The target is the pyocin activator protein PrtN from Alphaproteobacteria: MNAFYILLGKYGHEIMIPSEIVARDFFNLGKSKFHEKVALGEIDLPVMSMCDSQKSPRGVHILDLAEYTEKRRDAARGK

The starting binder is an antibody Fv: VH: EVQLLESGGGLVQPGGSLRLSCAASGFTISDYAMSWVRQAPGKGLEWVSSIFGEEDNTYYADSVKGRFTISRDNSKNTLYLQMNSLRAEDTAVYYCARHGPEDSDGFDAMDVWGQGTTVTVSS VL: QAVLTQPASLSASPGASASLTCTLRSGIDVRFKYIYWYQQKPGSPPQYLLRYYSDFYKQQGSGVPSRFSGSKDASANAGILLISGLQSEDEADYYCMIAHKGSYVFGGGTKLTVL

Computed backbone of the complex, before any changes:
Amino acid sequence: MNAFYILLGKYGHEIMIPSEIVARDFFNLGKSKFHEKVALGEIDLPVMSMCDSQKSPRGVHILDLAEYTEKRRDAARGK
Amino acid sequence: EVQLLESGGGLVQPGGSLRLSCAASGFTISDYAMSWVRQAPGKGLEWVSSIFGEEDNTYYADSVKGRFTISRDNSKNTLYLQMNSLRAEDTAVYYCARHGPEDSDGFDAMDVWGQGTTVTVSS
Amino acid sequence: QAVLTQPASLSASPGASASLTCTLRSGIDVRFKYIYWYQQKPGSPPQYLLRYYSDFYKQQGSGVPSRFSGSKDASANAGILLISGLQSEDEADYYCMIAHKGSYVFGGGTKLTVL
Repeated sequence: MNAFYILLGKYGHEIMIPSEIVARDFFNLGKSKFHEKVALGEIDLPVMSMCDSQKSPRGVHILDLAEYTEKRRDAARGK
Repeated sequence: EVQLLESGGGLVQPGGSLRLSCAASGFTISDYAMSWVRQAPGKGLEWVSSIFGEEDNTYYADSVKGRFTISRDNSKNTLYLQMNSLRAEDTAVYYCARHGPEDSDGFDAMDVWGQGTTVTVSS
Repeated sequence: QAVLTQPASLSASPGASASLTCTLRSGIDVRFKYIYWYQQKPGSPPQYLLRYYSDFYKQQGSGVPSRFSGSKDASANAGILLISGLQSEDEADYYCMIAHKGSYVFGGGTKLTVL
């Protein structure tokens, strides 16, 4: 779980990371393009609404982001 | 009441063209991702095309790329599928579908469907 | 090779449970995919049932009875639709779907017969 601890250090122990921050920091994408790529299965990372409003902010749980980064690392090593 | 109504299906010869329409009511079509899904007689569902976002970014199944064009006219609240260079394997019932709201976690879900319009490609 | 594989048919008795599988092709990991399920009755369009990613990320479609549920079998690389307390009205075709590499992909469908 090395990725998990690195992410905690980076984001100041936040459990949920705003999706626009994830998009910028990990994908070099704007928020809308990031959400579109998640929707179409180009990025297999769950994104959730932070509240029940139609304009609610969207975020990524830090454990899911950590798991995503480990999956990408394993794929690069042929695992 | 949210509804989708497809039209424009019919009999067409191979190599021909046809334009399908999907009239939306009860919601604003530009607020949602929209898709076309087809079903050949006696066969399963096959995704054809989707249109996303305010910029109308479009996506196509490999089987229809270069031949089909998805679009929408927001002033008419209508989704379209322009089908060119039609082939026998394009024979199907064509469904229009609306995706879930953008504020939901699984907005890939196609949660509103029309009744379908039938396209028959034969000589 | 097909991206999603479903058995063509399944039979079960009224009141019993049916477990419908949707197996992902090798190279696609079921753990990182939402699995969407649709029901289609003869002469009707499909109807959205539910989606399942995990017990924390799941959603029941509007008006869909709680006896329909989703799960996964990671060892089989498969999504599962469980229908408990089977009723005659559950006789239908069932399709799974995923979003993958810029496409939506449906399984071939399972015809459920309630005898």

Binder residues carry H: for the heavy chain or L: for the light chain, and target residues have no prefix. Numbering is sequential along each chain rather than by an antibody scheme.

The site includes a helix bearing Glu36, Ala39 and Leu40, a following loop with Gly41, Asp44, Pro46 and Met48, and further along, Arg58 and the helical Asp64, Glu67 and Lys71. All structures and binding effects here are computed, and none has been checked by experiment. Each mutant is compared with the baseline, the best design so far, which at first is the starting binder.

## Mutant 1: L:Tyr53 to Gly

L:Tyr53, in CDR-L2, rests against Pro46. What does changing it to Gly do to affinity?

Prediction: It reduces affinity sharply, and no reliable binding pose emerges. Glycine has no side chain, so the likely cost is leaving Pro46 uncovered.

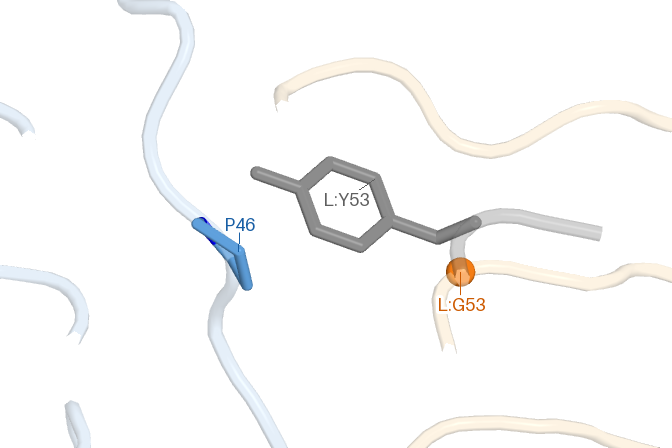
L:Tyr53 to Gly beside Pro46, with the old side chain in gray, the new residue in orange and the target's residues in blue. These views use one predicted model apiece and draw its polar contacts as dashes; the text follows the consensus of the predictions, so the two can differ.

## Mutant 2: L:Ala99 to Phe

L:Ala99, in CDR-L3, touches Leu40. How does a mutant with Phe here bind compared with the baseline?

Prediction: It binds far more weakly and cannot be placed on the target with confidence. A space that suits a methyl group probably cannot hold an aromatic ring.

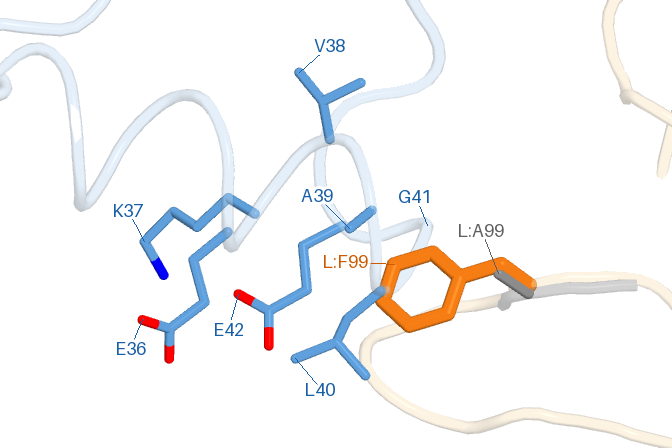
L:Ala99 to Phe, laid onto the baseline pose, with Glu36 through Glu42.

## Mutant 3: H:Phe107 to His

H:Phe107, in CDR-H3, lies against Ala39 and Arg58. How does mutation to His alter recognition of the target?

Prediction: Recognition worsens greatly, leaving the pose uncertain. The smaller, more polar histidine ring may be a poor partner for the methyl of Ala39 and the hydrocarbon stretch of Arg58.

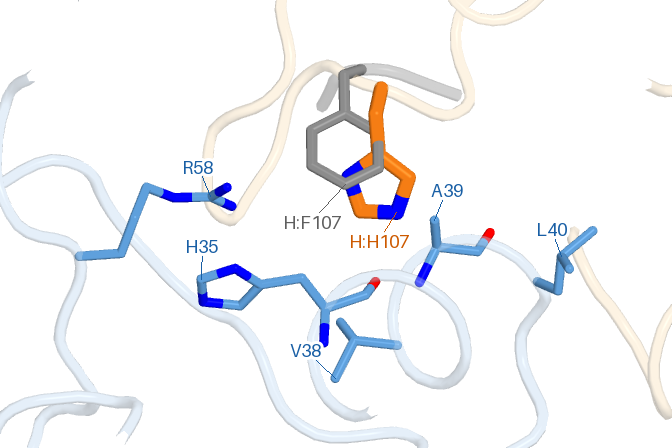
H:Phe107 to His, laid onto the baseline pose, near His35, Ala39 and Arg58.

## Mutant 4: L:Lys33 to Asn

L:Lys33, in CDR-L1, lies against Asp44 and forms a salt bridge with it. Is a change to Asn positive, negative or null for affinity?

Prediction: Negative, most likely, and there is no dependable pose. Short, neutral asparagine cannot pair charges with Asp44, which plausibly accounts for the loss.

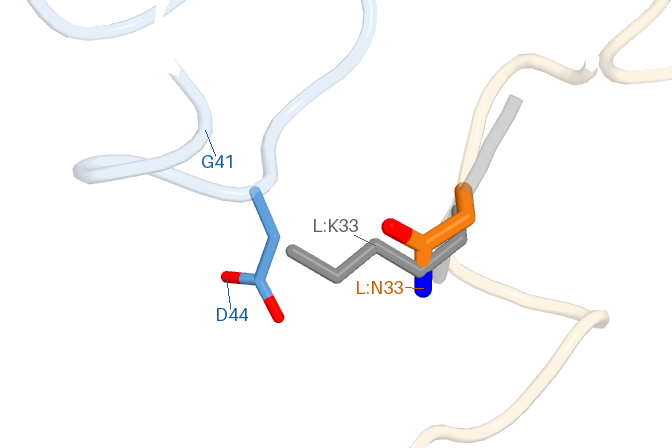
L:Lys33 to Asn, with Gly41 and Asp44.

## Mutant 5: L:Ala99 to Val

L:Ala99 meets Leu40 with only a methyl side chain. What does the modest step up to Val do to affinity?

Prediction: It lowers affinity steeply, with no convincing complex. Even a small branched side chain seems to crowd this spot or disturb the CDR-L3 backbone.

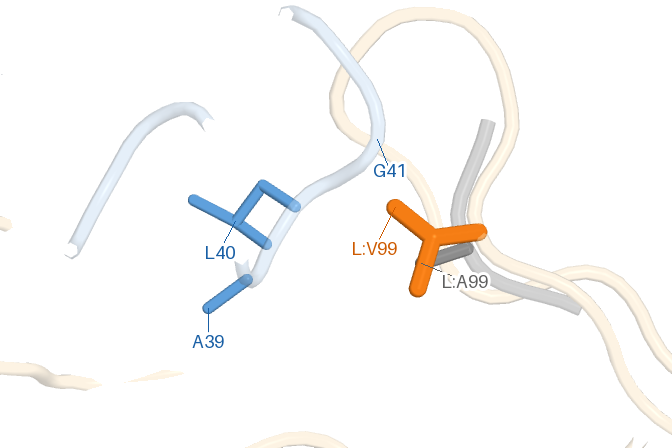
L:Ala99 to Val, laid onto the baseline pose, with Ala39, Leu40 and Gly41.

## Mutant 6: L:Tyr57 to Met

L:Tyr57, in CDR-L2, contacts Pro46, Met48 and Asp64, and hydrogen-bonds to Asp64. How does a Met mutant compare with the baseline?

Prediction: It binds about as well, and the baseline stands. L:Met57 keeps Pro46 and Met48, gives up Asp64 and reaches Val47. Elsewhere, L:Tyr104 gains contact with Ala39 and H:Asp103 leaves Gln54. The new nonpolar contacts may offset the missing hydrogen bond.

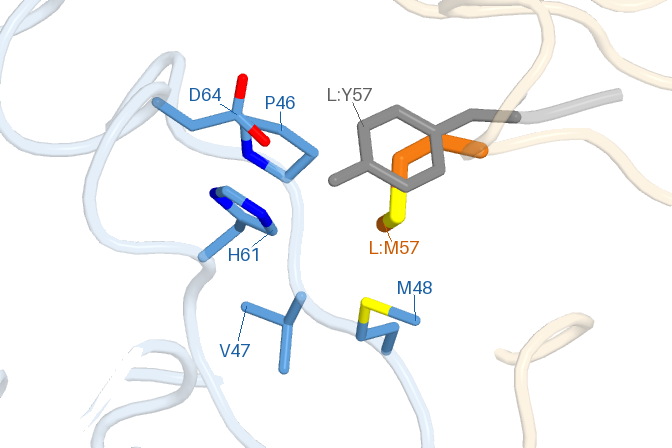
L:Tyr57 to Met, with Pro46, Val47, Met48, His61 and Asp64.

## Mutant 7: H:Tyr59 to Asn

H:Tyr59, in CDR-H2, hydrogen-bonds to Glu36 and leans on both Glu36 and Leu40. How does Asn here alter recognition?

Prediction: Recognition becomes much worse, and the binder has no clear placement. Asparagine can form hydrogen bonds, but probably lacks the reach and nonpolar surface to serve both target residues.

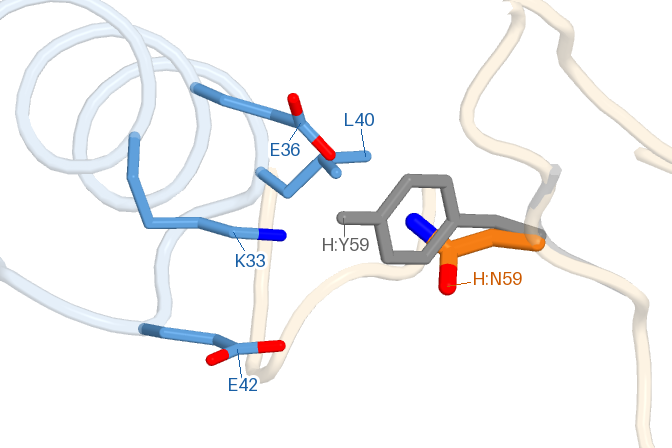
H:Tyr59 to Asn, laid onto the baseline pose, with the target's Lys33, Glu36, Leu40 and Glu42.

## Mutant 8: L:Tyr104 to Asp

L:Tyr104, in CDR-L3, also sits against Leu40. Is mutation to Asp positive, negative or null for affinity?

Prediction: Probably negative, with the pose unresolved. Trading an aromatic ring for a short carboxylate presumably deprives Leu40 of a hydrophobic partner.

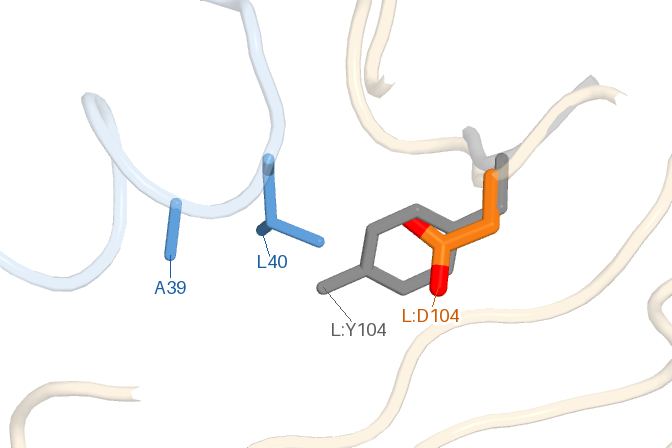
L:Tyr104 to Asp, with Ala39 and Leu40.

## Mutant 9: L:Ala99 to Asn

What happens to affinity when L:Ala99, next to Leu40, becomes the polar Asn?

Prediction: It drops a long way, and no trustworthy pose is found. Burying an amide may be costly, but since nonpolar Phe and Val also fare badly, size is the simpler explanation.

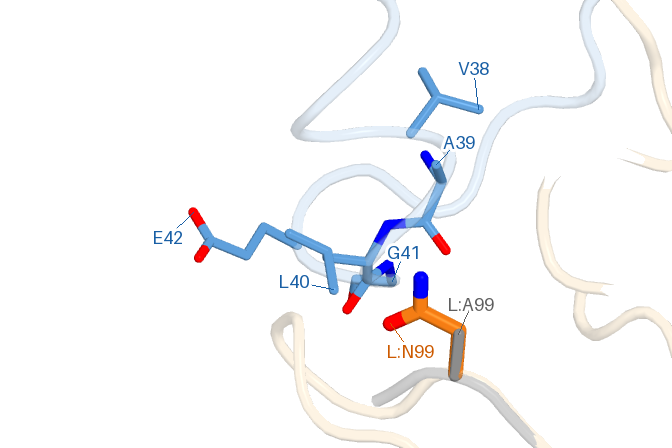
L:Ala99 to Asn, laid onto the baseline pose, with Val38 through Glu42.

## Mutant 10: L:Tyr53 to Phe

L:Tyr53 contacts Pro46, and changing it to Phe removes only the hydroxyl. How does this mutant bind relative to the baseline?

Prediction: It binds much as the baseline does and is not carried forward. L:Phe53 still covers Pro46, while H:Asp103 loses contact with Gln54. The hydroxyl appears dispensable here.

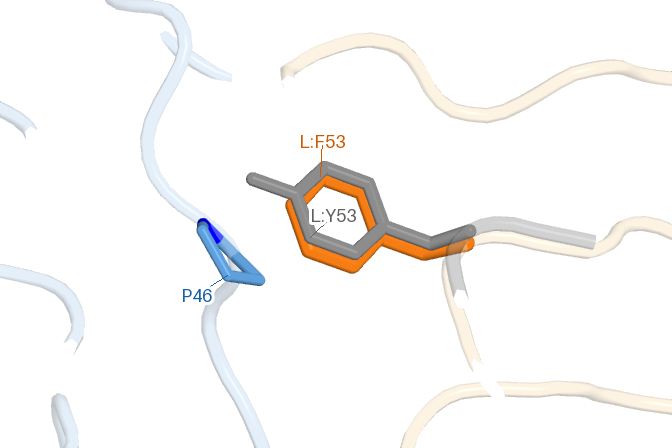
L:Tyr53 to Phe beside Pro46.

## Mutant 11: L:Ala99 to Leu

How is recognition altered if L:Ala99, which touches Leu40, itself becomes Leu?

Prediction: Recognition deteriorates severely, with no credible pose. Two leucines can pack well given room, but there seems to be none. Phe, Val, Asn and Leu differ in chemistry, yet all are larger than alanine.

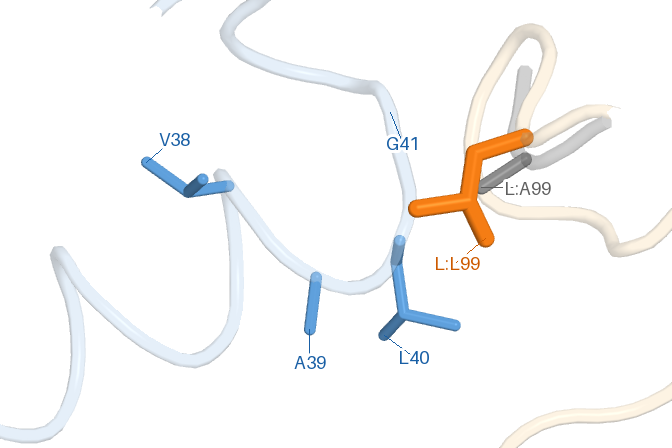
L:Ala99 to Leu, laid onto the baseline pose, with Val38 through Gly41.

## Mutant 12: L:Gly102 to Tyr

L:Gly102, in CDR-L3, makes a backbone-to-backbone hydrogen bond with Leu40. Is Tyr here positive, negative or null for affinity?

Prediction: Strongly negative, most likely, and the complex cannot be modeled reliably. Glycine may allow a backbone shape that this bond requires, or the ring may simply not fit.

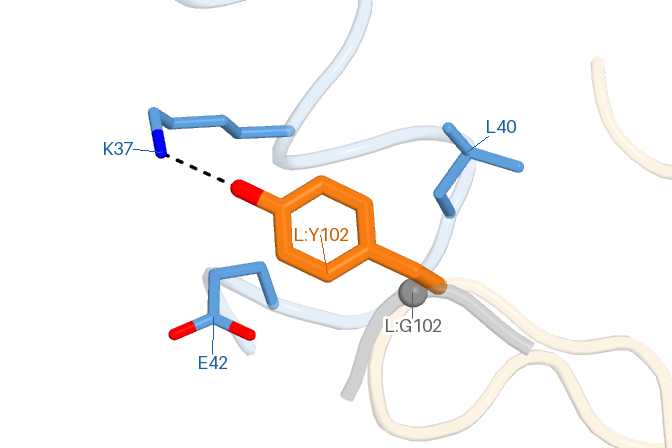
L:Gly102 to Tyr, with Lys37, Leu40 and Glu42.

## Mutant 13: L:Tyr53 to Arg

L:Tyr53 offers Pro46 an aromatic side chain. What does replacing it with Arg do to affinity?

Prediction: It raises affinity, and this mutant becomes the baseline. L:Arg53 keeps the Pro46 contact, which alone does not explain the gain. Its positive charge may suit the nearby acidic Glu67, although no salt bridge is seen at this stage.

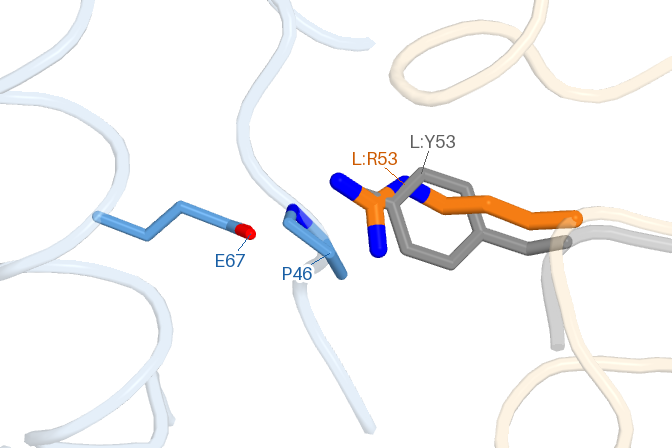
L:Tyr53 to Arg, with Pro46 and Glu67.

## Mutant 14: L:Tyr57 to Phe

L:Tyr57 touches Pro46, Met48 and Asp64, with a hydrogen bond to Asp64. How does a Phe mutant compare with the baseline, which now carries L:Arg53?

Prediction: It binds more weakly. L:Phe57 touches the same residues but loses the hydrogen bond, the likely cause. Met tolerates that loss on the earlier baseline, perhaps because its flexible chain reaches Val47, as Phe does not.

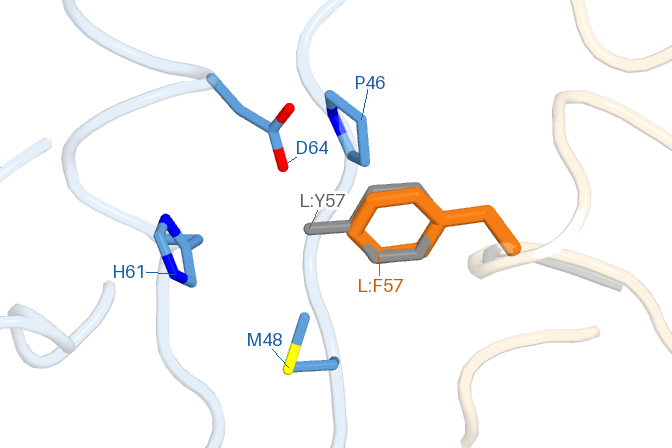
L:Tyr57 to Phe, with Pro46, Met48, His61 and Asp64.

## Mutant 15: H:Gly106 to Tyr

H:Gly106, in CDR-H3, has no lasting contact with the target. How does mutation to Tyr alter recognition?

Prediction: Recognition improves, and the mutation joins L:Arg53 in the baseline. H:Tyr106 nestles against His35, Val47 and Arg58 and hydrogen-bonds to the Val47 backbone. H:Asp103 also gains a salt bridge with Arg58. The ring appears to fill unused space, with its hydroxyl as an anchor.

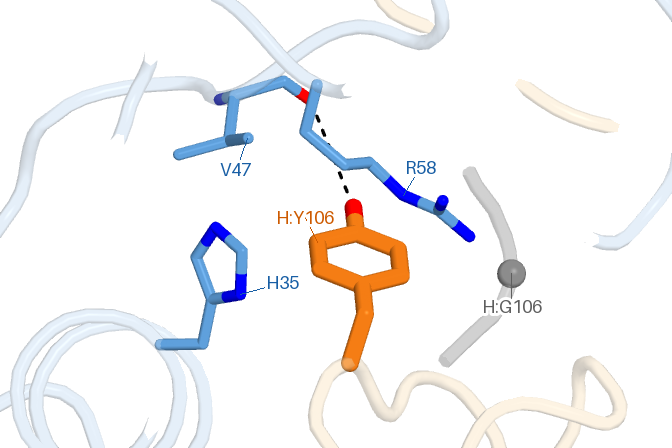
H:Gly106 to Tyr, with the old binder laid onto the new pose, beside His35, Val47 and Arg58.

## Mutant 16: H:Tyr106 to Thr

H:Tyr106 now spans His35, Val47 and Arg58 and bonds to the Val47 backbone. Is a change to Thr positive, negative or null for affinity?

Prediction: Negative, in all likelihood. H:Thr106 makes no consistent contact. The salt bridge from H:Asp103 to Arg58 disappears, as does a backbone hydrogen bond between L:His100 and Leu40, although H:Tyr59 gains packing against Glu36 and H:Glu102 a hydrogen bond to Ser32. Threonine has a hydroxyl too, but seems too short to deliver it.

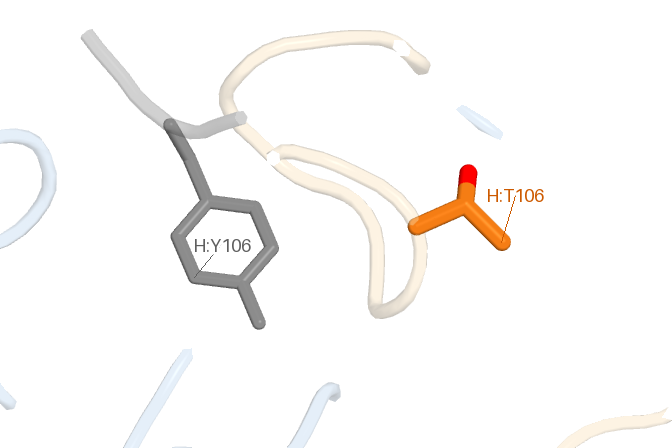
H:Tyr106 to Thr, with the old binder laid onto the new pose and no target residue near enough to draw.

## Mutant 17: L:Tyr104 to Asp

In the current baseline, L:Tyr104 touches Leu40 and also hydrogen-bonds to the Ala39 backbone. What does Asp do to affinity in this setting?

Prediction: It reduces affinity again. L:Asp104 only grazes Leu40 and makes no bond to Ala39. H:Tyr59 gains packing against Glu36 but loses a hydrogen bond to the target's Lys33, and L:His100 loses its backbone bond with Leu40. The tyrosine seems to help seat CDR-L3 in both backgrounds.

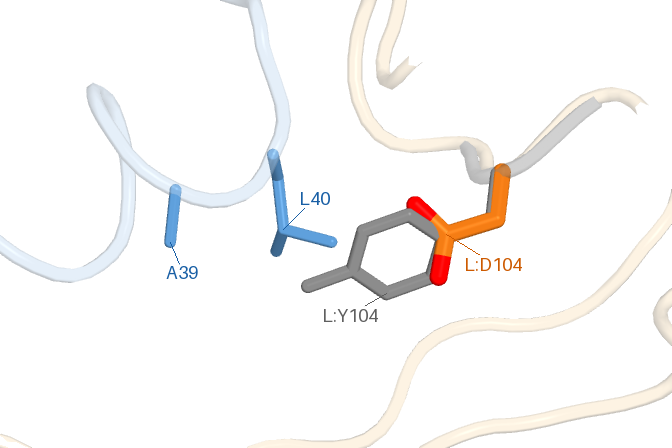
L:Tyr104 to Asp beside Ala39 and Leu40.

## Mutant 18: H:Pro101 to Ser

H:Pro101, in CDR-H3, just brushes Arg58. How does a Ser mutant bind compared with the baseline?

Prediction: It binds about equally, and proline stays. H:Ser101 has no persistent contact, and H:Asp103 loses its salt bridge with Arg58. That bridge therefore seems to contribute little, suggesting that H:Tyr106 helps mainly through its own contacts.

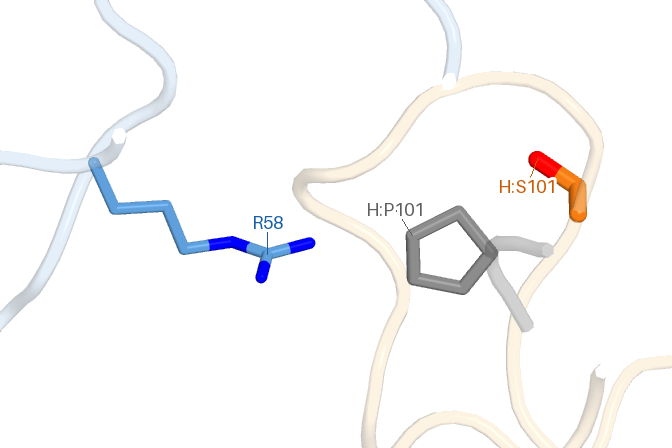
H:Pro101 to Ser beside Arg58.

## What the predictions favor

The best design carries L:Tyr53 to Arg and H:Gly106 to Tyr. It is predicted to bind far better than the starting binder, with moderate confidence in the modeled interface.

Its sequence is: VH: EVQLLESGGGLVQPGGSLRLSCAASGFTISDYAMSWVRQAPGKGLEWVSSIFGEEDNTYYADSVKGRFTISRDNSKNTLYLQMNSLRAEDTAVYYCARHGPEDSDYFDAMDVWGQGTTVTVSS VL: QAVLTQPASLSASPGASASLTCTLRSGIDVRFKYIYWYQQKPGSPPQYLLRYRSDFYKQQGSGVPSRFSGSKDASANAGILLISGLQSEDEADYYCMIAHKGSYVFGGGTKLTVL

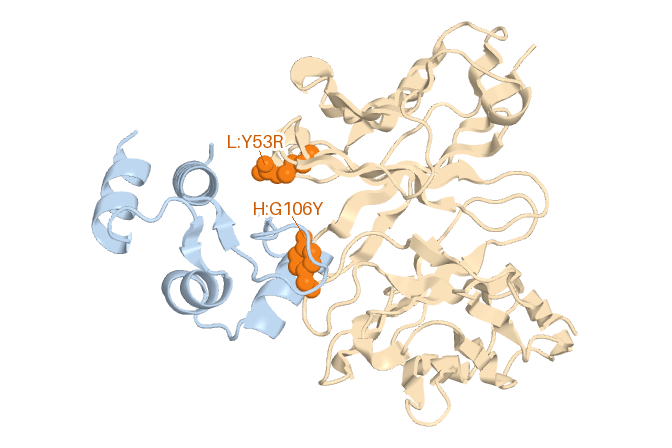
The whole final complex, with the target in pale blue, the binder in pale orange, and L:Arg53 and H:Tyr106 as orange spheres.

The predictions favor a close fit around Leu40. H:Tyr59 and L:Tyr104 supply aromatic surface and hydrogen bonds, while small L:Ala99 and L:Gly102 probably let the CDR-L3 backbone bond to Leu40 and Gly41. H:Phe52 and H:Asn57 at Glu36, and L:Phe32 at Glu67 and Lys71, also make contact, but no mutant tests them.

Along the target's loop and its acidic neighbors, the favored side chains combine packing with a polar interaction. L:Lys33 pairs with Asp44. L:Arg53 covers Pro46 and, in the final model, forms a salt bridge with Glu67. L:Tyr57 bonds to Asp64, though Met does about as well in the starting background.

In CDR-H3, the models favor the long reach of H:Tyr106 toward His35, Val47 and Arg58. H:Phe107 is preferred to His in the starting design, although it has no steady target contact in the final one and may partly serve to shape the loop.

The changes predicted to weaken binding, and so to avoid, are added bulk at L:Ala99 or L:Gly102, short replacements for the contacting tyrosines, loss of the charge at L:Lys33, and removal of the L:Tyr57 hydroxyl without a compensating contact.